# Fitting a nanobody to a STAS/SEC14 domain

A surface that mixes oily and charged groups poses a chemical problem: a binder must cover the nonpolar parts while compensating the polar ones for the water they lose. This site on a STAS/SEC14 domain-containing protein from Erythrobacteraceae is such a surface, with leucine and methionine among basic, acidic and hydroxyl-bearing side chains.

Target sequence: MQTLAPTFSVVPDLKRNEVFFTASGLWDAQVLADFSRELLARAKPFYSAGIKMRVLGDLTGFVTQTREIAEGIRLVVNESARLGVVRTAIVSDSKLAEMQYKRINDGINLEVFANRAEALAWLRSA

Starting nanobody: QVQLQESGGGLVQAGGSLRLSCAASGNIDLIDVMGWYRQAPGKEREFVAAIDSGGSTKYADSVKGRFTISRDNAKNTVYLQMNSLKPEDTAVYYCASNEGRYWGQGTQVTVSS

Backbone model:
Amino acid sequence: MQTLAPTFSVVPDLKRNEVFFTASGLWDAQVLADFSRELLARAKPFYSAGIKMRVLGDLTGFVTQTREIAEGIRLVVNESARLGVVRTAIVSDSKLAEMQYKRINDGINLEVFANRAEALAWLRSA
Amino acid sequence: QVQLQESGGGLVQAGGSLRLSCAASGNIDLIDVMGWYRQAPGKEREFVAAIDSGGSTKYADSVKGRFTISRDNAKNTVYLQMNSLKPEDTAVYYCASNEGRYWGQGTQVTVSS
Repeated sequence: MQTLAPTFSVVPDLKRNEVFFTASGLWDAQVLADFSRELLARAKPFYSAGIKMRVLGDLTGFVTQTREIAEGIRLVVNESARLGVVRTAIVSDSKLAEMQYKRINDGINLEVFANRAEALAWLRSA
Repeated sequence: QVQLQESGGGLVQAGGSLRLSCAASGNIDLIDVMGWYRQAPGKEREFVAAIDSGGSTKYADSVKGRFTISRDNAKNTVYLQMNSLKPEDTAVYYCASNEGRYWGQGTQVTVSS
């Protein structure tokens, strides 16, 4: 059962230069702001040192967002690319959400996968 | 907060056409992506087609070239034009919204051979 309660987590892997995040539910502007702040804080060891990073996002349970929140996420994604994110793998099996992710990430090196193993294999293949 | 109402289903001969409609009401400012799924008896619900607010579309391979999804933003309505229908298209067709939780009640499409 999919809940709409918003959640996220952000965990860096300093040895692999990777950032893992999760996101679920239906977000509002405050949750997006909190996520953005946490993402920047956790990625700071990488971008403050000029280290390029790869991102894995597990979006299991992340429903399609409103147009407003989706546009806000697009701004976060563009800033992340500017700060040195070179590759992003997303785990999701929602066809509707995938369309939203594709629009949000136009021009970004991002691929969507049905499971985490495939996402990690791709993320680490370059 | 969002209600979806499908219409346009029915009985049609193989090779025929049907046009399904999905009207959205309620808090429609929240809607970005709308789409269609279908479920045949004894099978899992499968993706058919989707369209976003900017008009970009996605289709399942099994319907490409035969089905066309379109959107009238002024009426908050999405259409599925189904041409060259086959018996294997027989299913209940469900409309879904971009919130990931809204489904209509479904409309039956039956294609006779």

All structures and binding changes here are computed predictions, not measurements. Numbering is sequential along each chain, without an antibody scheme.

At the start, binder V33 and Y37 rest against target L96, while binder A50, D52 and K58 meet target M99. Binder D32 and D52 form salt bridges with target R103. CDR3, the third binding loop, makes backbone hydrogen bonds to target T64. Each step tests one swap in the working design, the best binder so far, and only improvements are carried forward.

## 1. M34V

Predicted binding after M34V remains comparable. Neither side chain at this CDR1 position makes steady contact with the target. Neighboring V33 gains a contact with target Q100, without evident benefit.

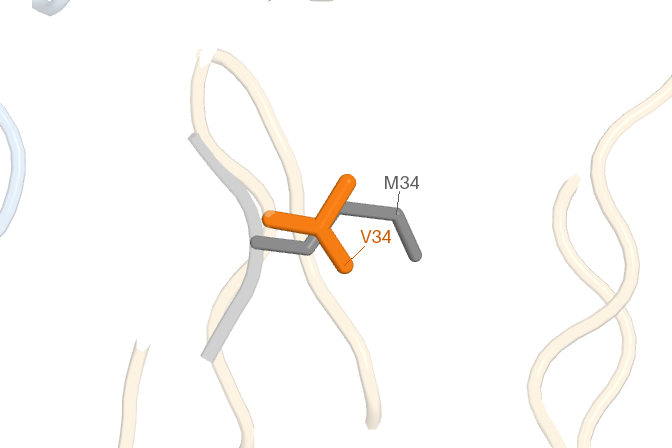
M34V, with the old side chain gray and the new one orange; target residues, blue in close-ups, are too distant to appear. Each close-up shows one of several predicted models, with close polar atoms joined by dashes; the text counts only contacts that most of the models share.

## 2. A50I

Following A50I, the target is expected to be bound worse than by the working design. This CDR2 alanine sits against target M99, and the isoleucine variant cannot be placed with confidence. A branched side chain may need more room than this spot offers.

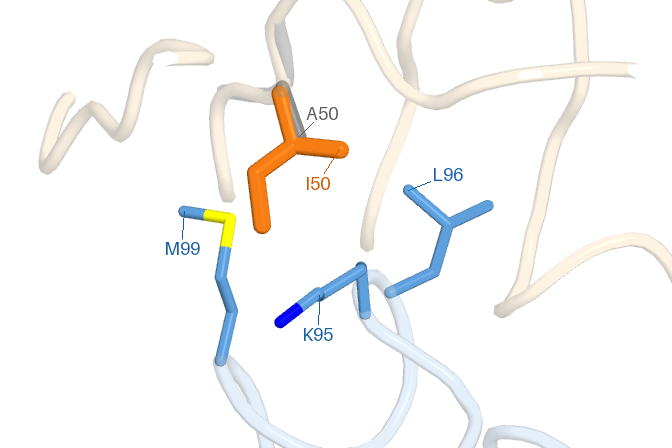
A50I laid onto the earlier pose, with target K95, L96 and M99.

## 3. G35Q

As a result of G35Q, predicted affinity drops. The CDR1 glycine only grazes target L96, and with glutamine no reliable binding arrangement emerges. A long polar side chain plausibly fits poorly beside that leucine.

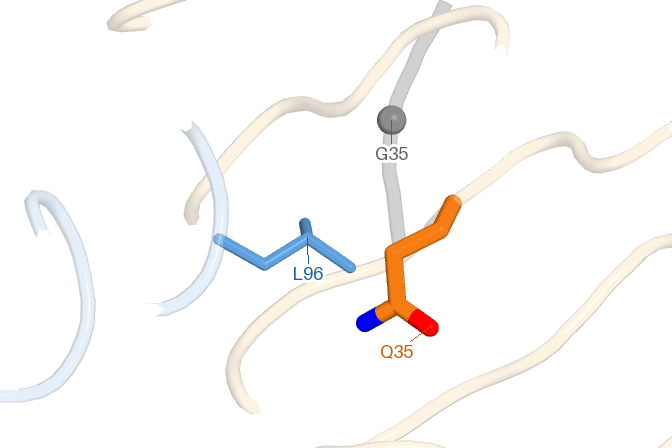
G35Q with target L96.

## 4. G35T

Relative to the working design, G35T is predicted to bind worse. Glycine's light touch on target L96 again gives way to an uncertain complex. Since the shorter threonine also does poorly, the position may need glycine's tiny size or its backbone freedom.

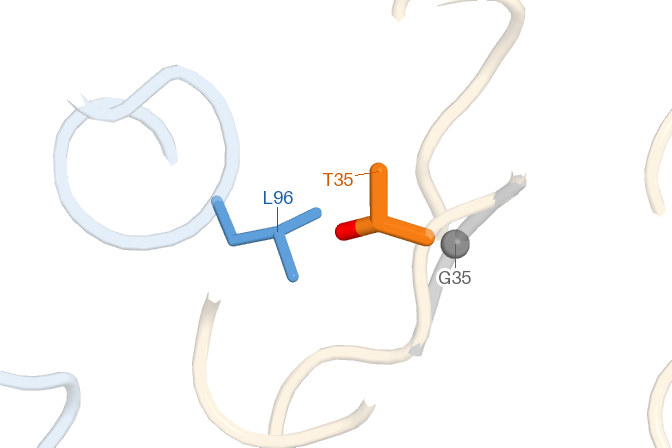
G35T laid onto the earlier pose, with target L96.

## 5. D52E

Here's the takeaway for D52E: modelled binding holds steady. Glutamate preserves this CDR2 position's contact with target M99 and its salt bridge to target R103. It also lies against that arginine, and binder V33 reaches target Q100. The extra methylene seems tolerated with the charge pair intact, but the added contacts bring no clear gain.

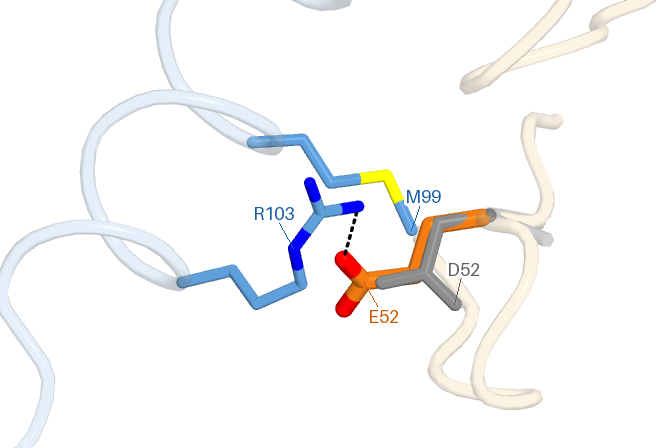
D52E with target M99 and R103.

## 6. N98G

Computed binding after N98G stays about level. The CDR3 asparagine makes a backbone hydrogen bond to target T64, whereas glycine merely brushes target V63 and T64. Neither that bond nor the asparagine side chain appears essential here.

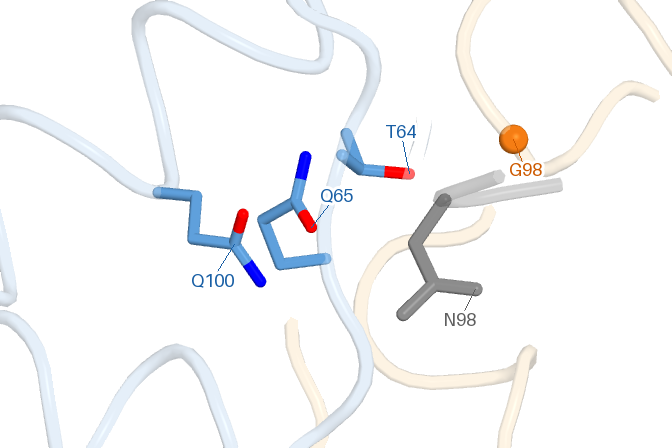
N98G with target T64, Q65 and Q100.

## 7. D52P

Following D52P, the target is predicted to be held more weakly. Aspartate contacts target M99 and pairs with target R103, while the proline variant has no dependable placement. Proline both removes the charge and constrains the backbone. Glutamate does neither and is tolerated, so either effect could be responsible.

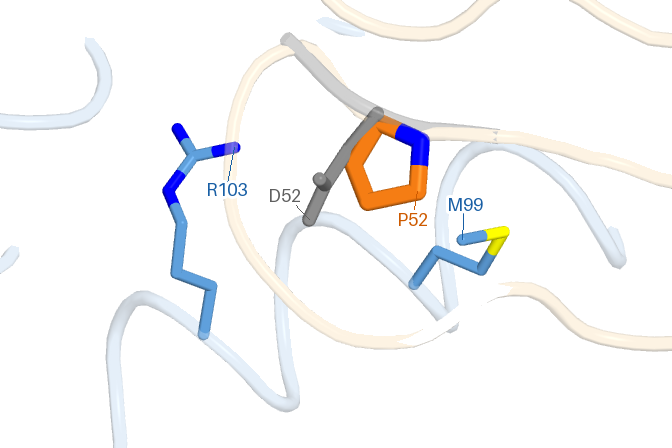
D52P laid onto the earlier pose, with target M99 and R103.

## 8. I28T

With I28T, predicted affinity is neither gained nor lost. This CDR1 isoleucine skims target R67, and threonine has no consistent contact. Such a marginal position apparently has little to lose by becoming polar.

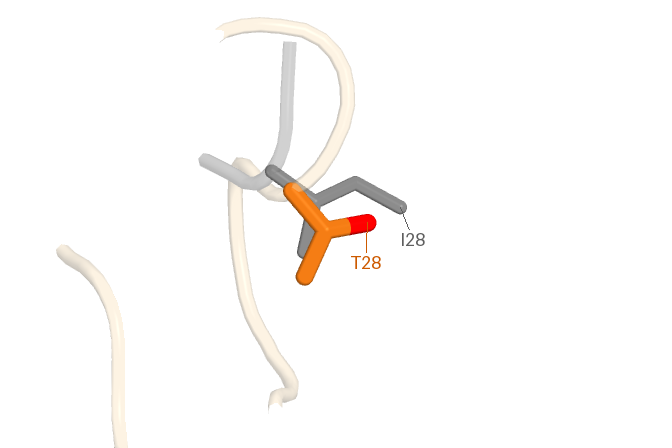
I28T, with no target residue near enough to draw.

## 9. D32N

Relative to the working design, D32N is expected to bind worse. The CDR1 aspartate lies against target R67, hydrogen-bonds to target Q100 and forms a salt bridge with target R103. With asparagine, the complex becomes uncertain. This is an informative comparison because the two side chains are nearly the same shape. The likely cause is the lost negative charge, perhaps together with the exchange of a hydrogen-bond acceptor for a donor.

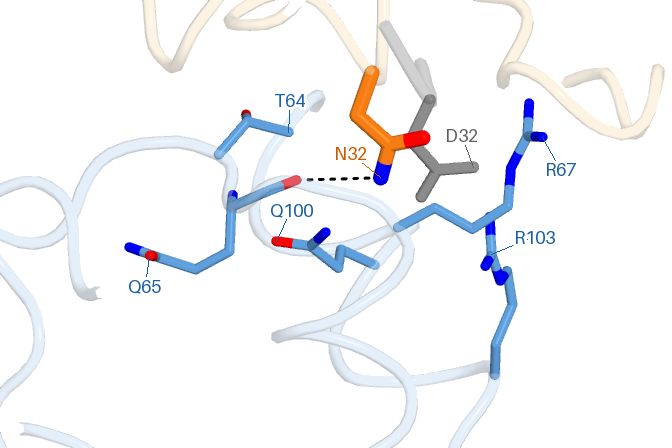
D32N with target T64, Q65, R67, Q100 and R103.

## 10. D29E

The takeaway for D29E is that predicted binding holds steady. A glancing contact with target R67 becomes an equally light one with target T66. In neither form does this CDR1 acid make a salt bridge, which may explain why its length matters little.

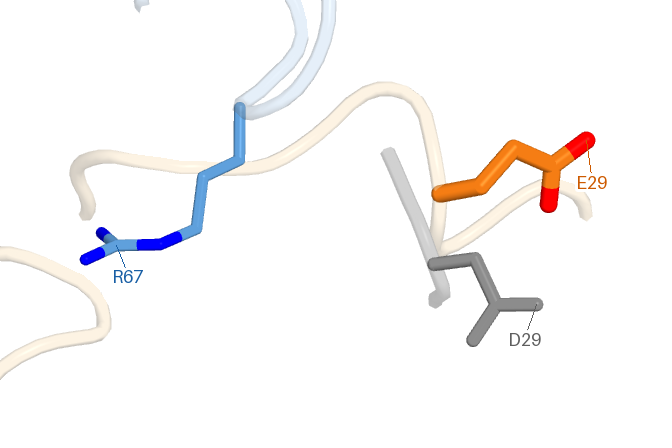
D29E with target R67.

## 11. S56A

Modelled binding after S56A remains comparable. Both residues at this CDR2 position just reach target M99, suggesting that the hydroxyl is dispensable. Binder N98 gains a hydrogen bond to the backbone of target T64, with no apparent payoff.

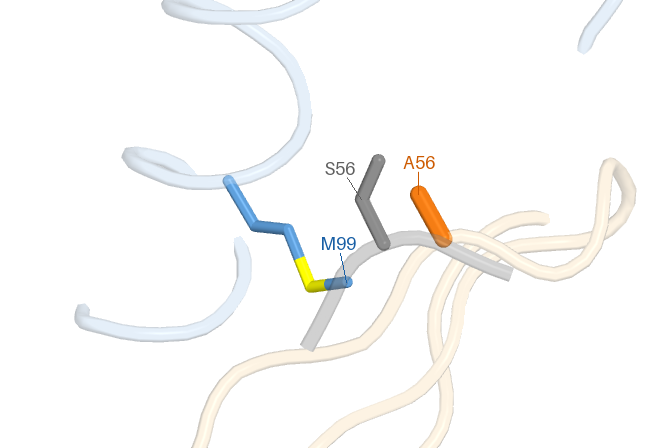
S56A with target M99.

## 12. A50F

Following A50F, the target is expected to be bound less well. Alanine's fit against target M99 is replaced by a complex too uncertain to interpret. Phenylalanine and isoleucine are both chemically reasonable partners for methionine, so their shared outcome points to a shortage of space.

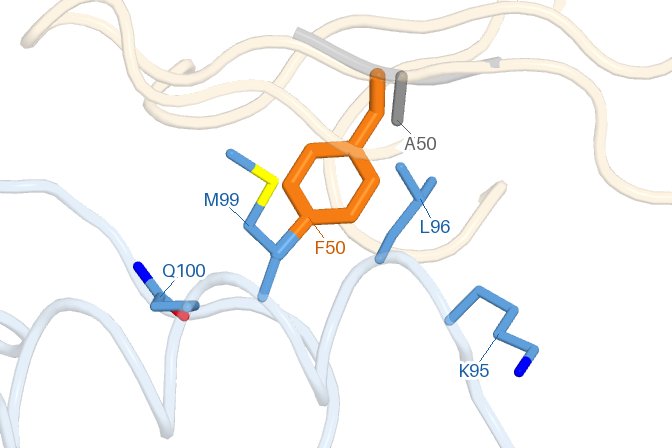
A50F with target K95, L96, M99 and Q100.

## 13. G100E

As a result of G100E, computed affinity is essentially unchanged. The CDR3 glycine has no stable contact, while glutamate hydrogen-bonds to target S94 and leans on target L96. Binder V33 also meets target Q100, but binder K58 now lies near the like-charged target K102. That repulsion, or the cost of bringing an acid near target D93, may offset the new contacts.

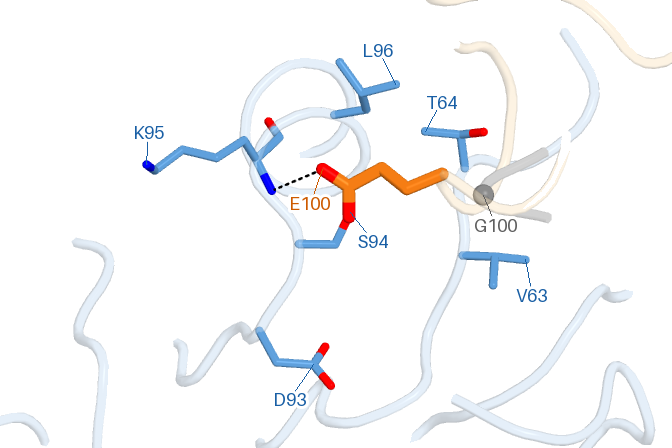
G100E with target V63, T64, D93, S94, K95 and L96.

## 14. S97K

Relative to the working design, S97K is predicted to bind worse. This CDR3 serine lightly touches target T64 and L96, and the lysine variant finds no convincing position on the target. One possible reason is that lysine puts a charge beside a leucine, which cannot replace the water around it.

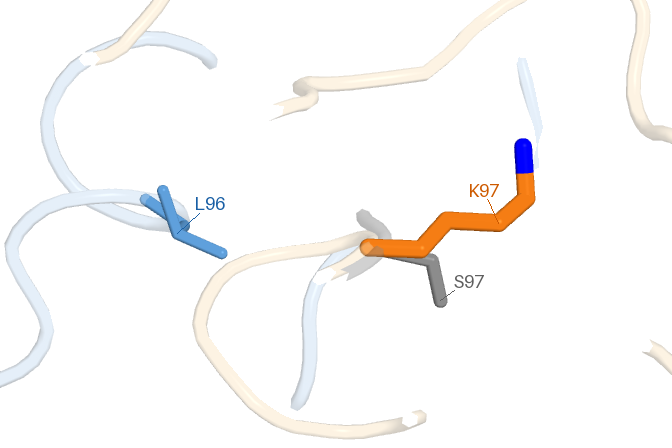
S97K laid onto the earlier pose, with target L96.

## 15. G100K

Here's the takeaway for G100K: predicted binding improves greatly. Where glycine has no steady partner, lysine lies against target V63 and forms a salt bridge with target D93. Its hydrocarbon stem suits the valine, and its positive tip suits the aspartate.

Glutamate also adds contacts here without helping, so the sign of the charge probably matters. Binder V33 gains its contact with target Q100, but that also happens in neutral steps and is unlikely to explain the gain. G100K becomes the first change in the working design.

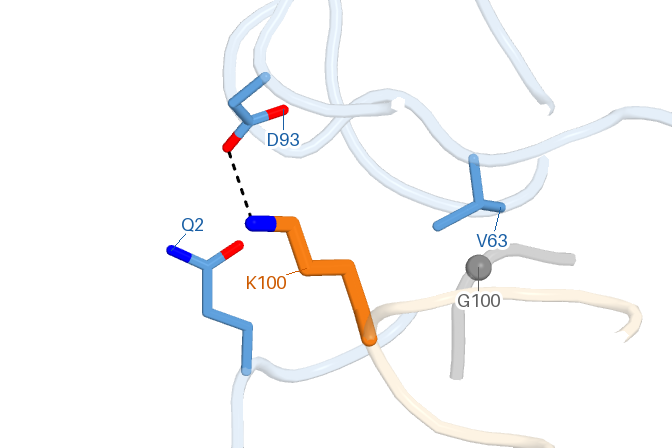
G100K, with the old binder laid onto the new pose, beside target Q2, V63 and D93.

## 16. I28T

Predicted binding after I28T, now tested alongside K100, remains comparable. This time isoleucine has no lasting contact and threonine grazes target R67. The position looks peripheral in both backgrounds, and I28 stays.

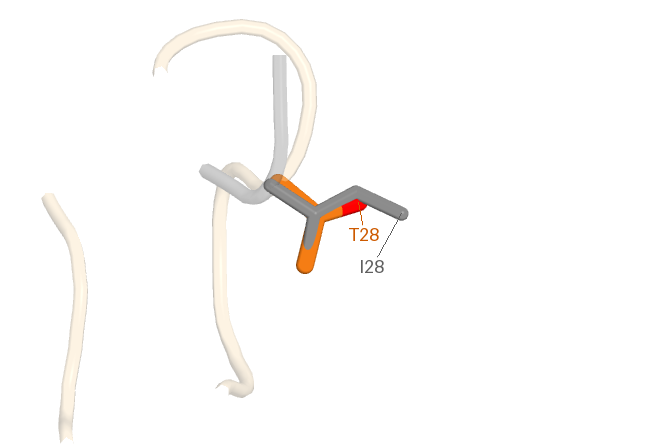
I28T, with no target residue close enough to show.

## 17. S97L

Following S97L, the target is expected to be bound better than by the working design. Serine in this background makes a backbone hydrogen bond to target T64. Leucine only brushes target T64 and L96, and binder D32 loses its contact with target R67.

These contacts do not explain the gain. Leucine may suit the nonpolar surroundings or help shape CDR3. Its contrast with lysine suggests that charge matters more than bulk, although the two are tested in different backgrounds. S97L is kept.

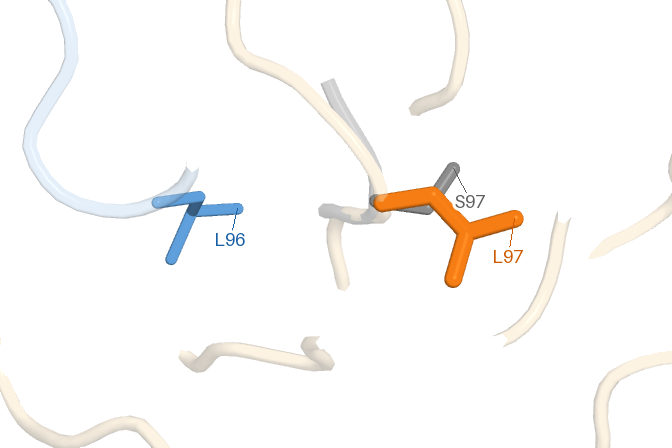
S97L with target L96.

## The resulting design

The best design carries S97L and G100K and is predicted to bind far better than the starting nanobody.

Final sequence: QVQLQESGGGLVQAGGSLRLSCAASGNIDLIDVMGWYRQAPGKEREFVAAIDSGGSTKYADSVKGRFTISRDNAKNTVYLQMNSLKPEDTAVYYCALNEKRYWGQGTQVTVSS

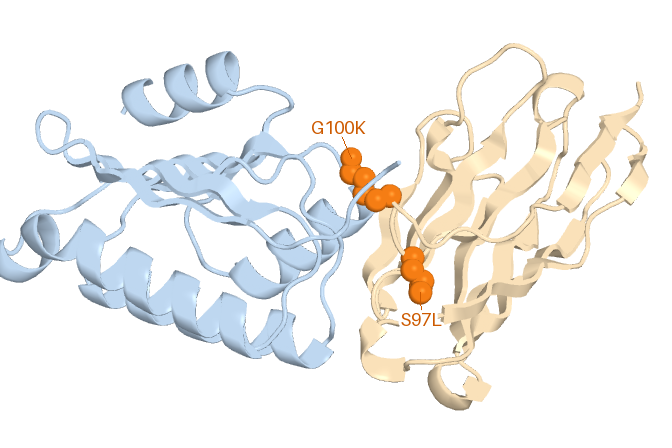
The whole final complex, with the target pale blue, the binder pale orange and the side chains changed by S97L and G100K as orange spheres.

The modelled interface is moderately confident. In CDR3, N98 meets target V63, Y102 meets target L4, and E99 hydrogen-bonds to target S94 and the backbone of target K95. Binder D29 rests on target T66, near the like-charged target E68. The salt bridges from binder K100 and D52 are not among the final contacts, so explanations based on them remain tentative.

## What this target wants

The predictions favor a binder that covers target L96 and M99 while satisfying the polar groups around them. Binder V33, Y37, A50 and K58 supply that cover, with F47 against target K95. Of these, only position 50 is varied, and it favors the small alanine.

Around this patch, the predictions favor aspartate at binder position 32 for target Q100 and R103, either acid at binder position 52, and glycine at 35. In CDR3, they favor a positive lysine at 100 together with a nonpolar leucine at 97. The swaps tried at binder positions 28, 29, 34, 56 and 98 make little computed difference.

The binder changes they argue against are added bulk at 35 or 50, loss of the charge at 32, proline at 52 and lysine at 97.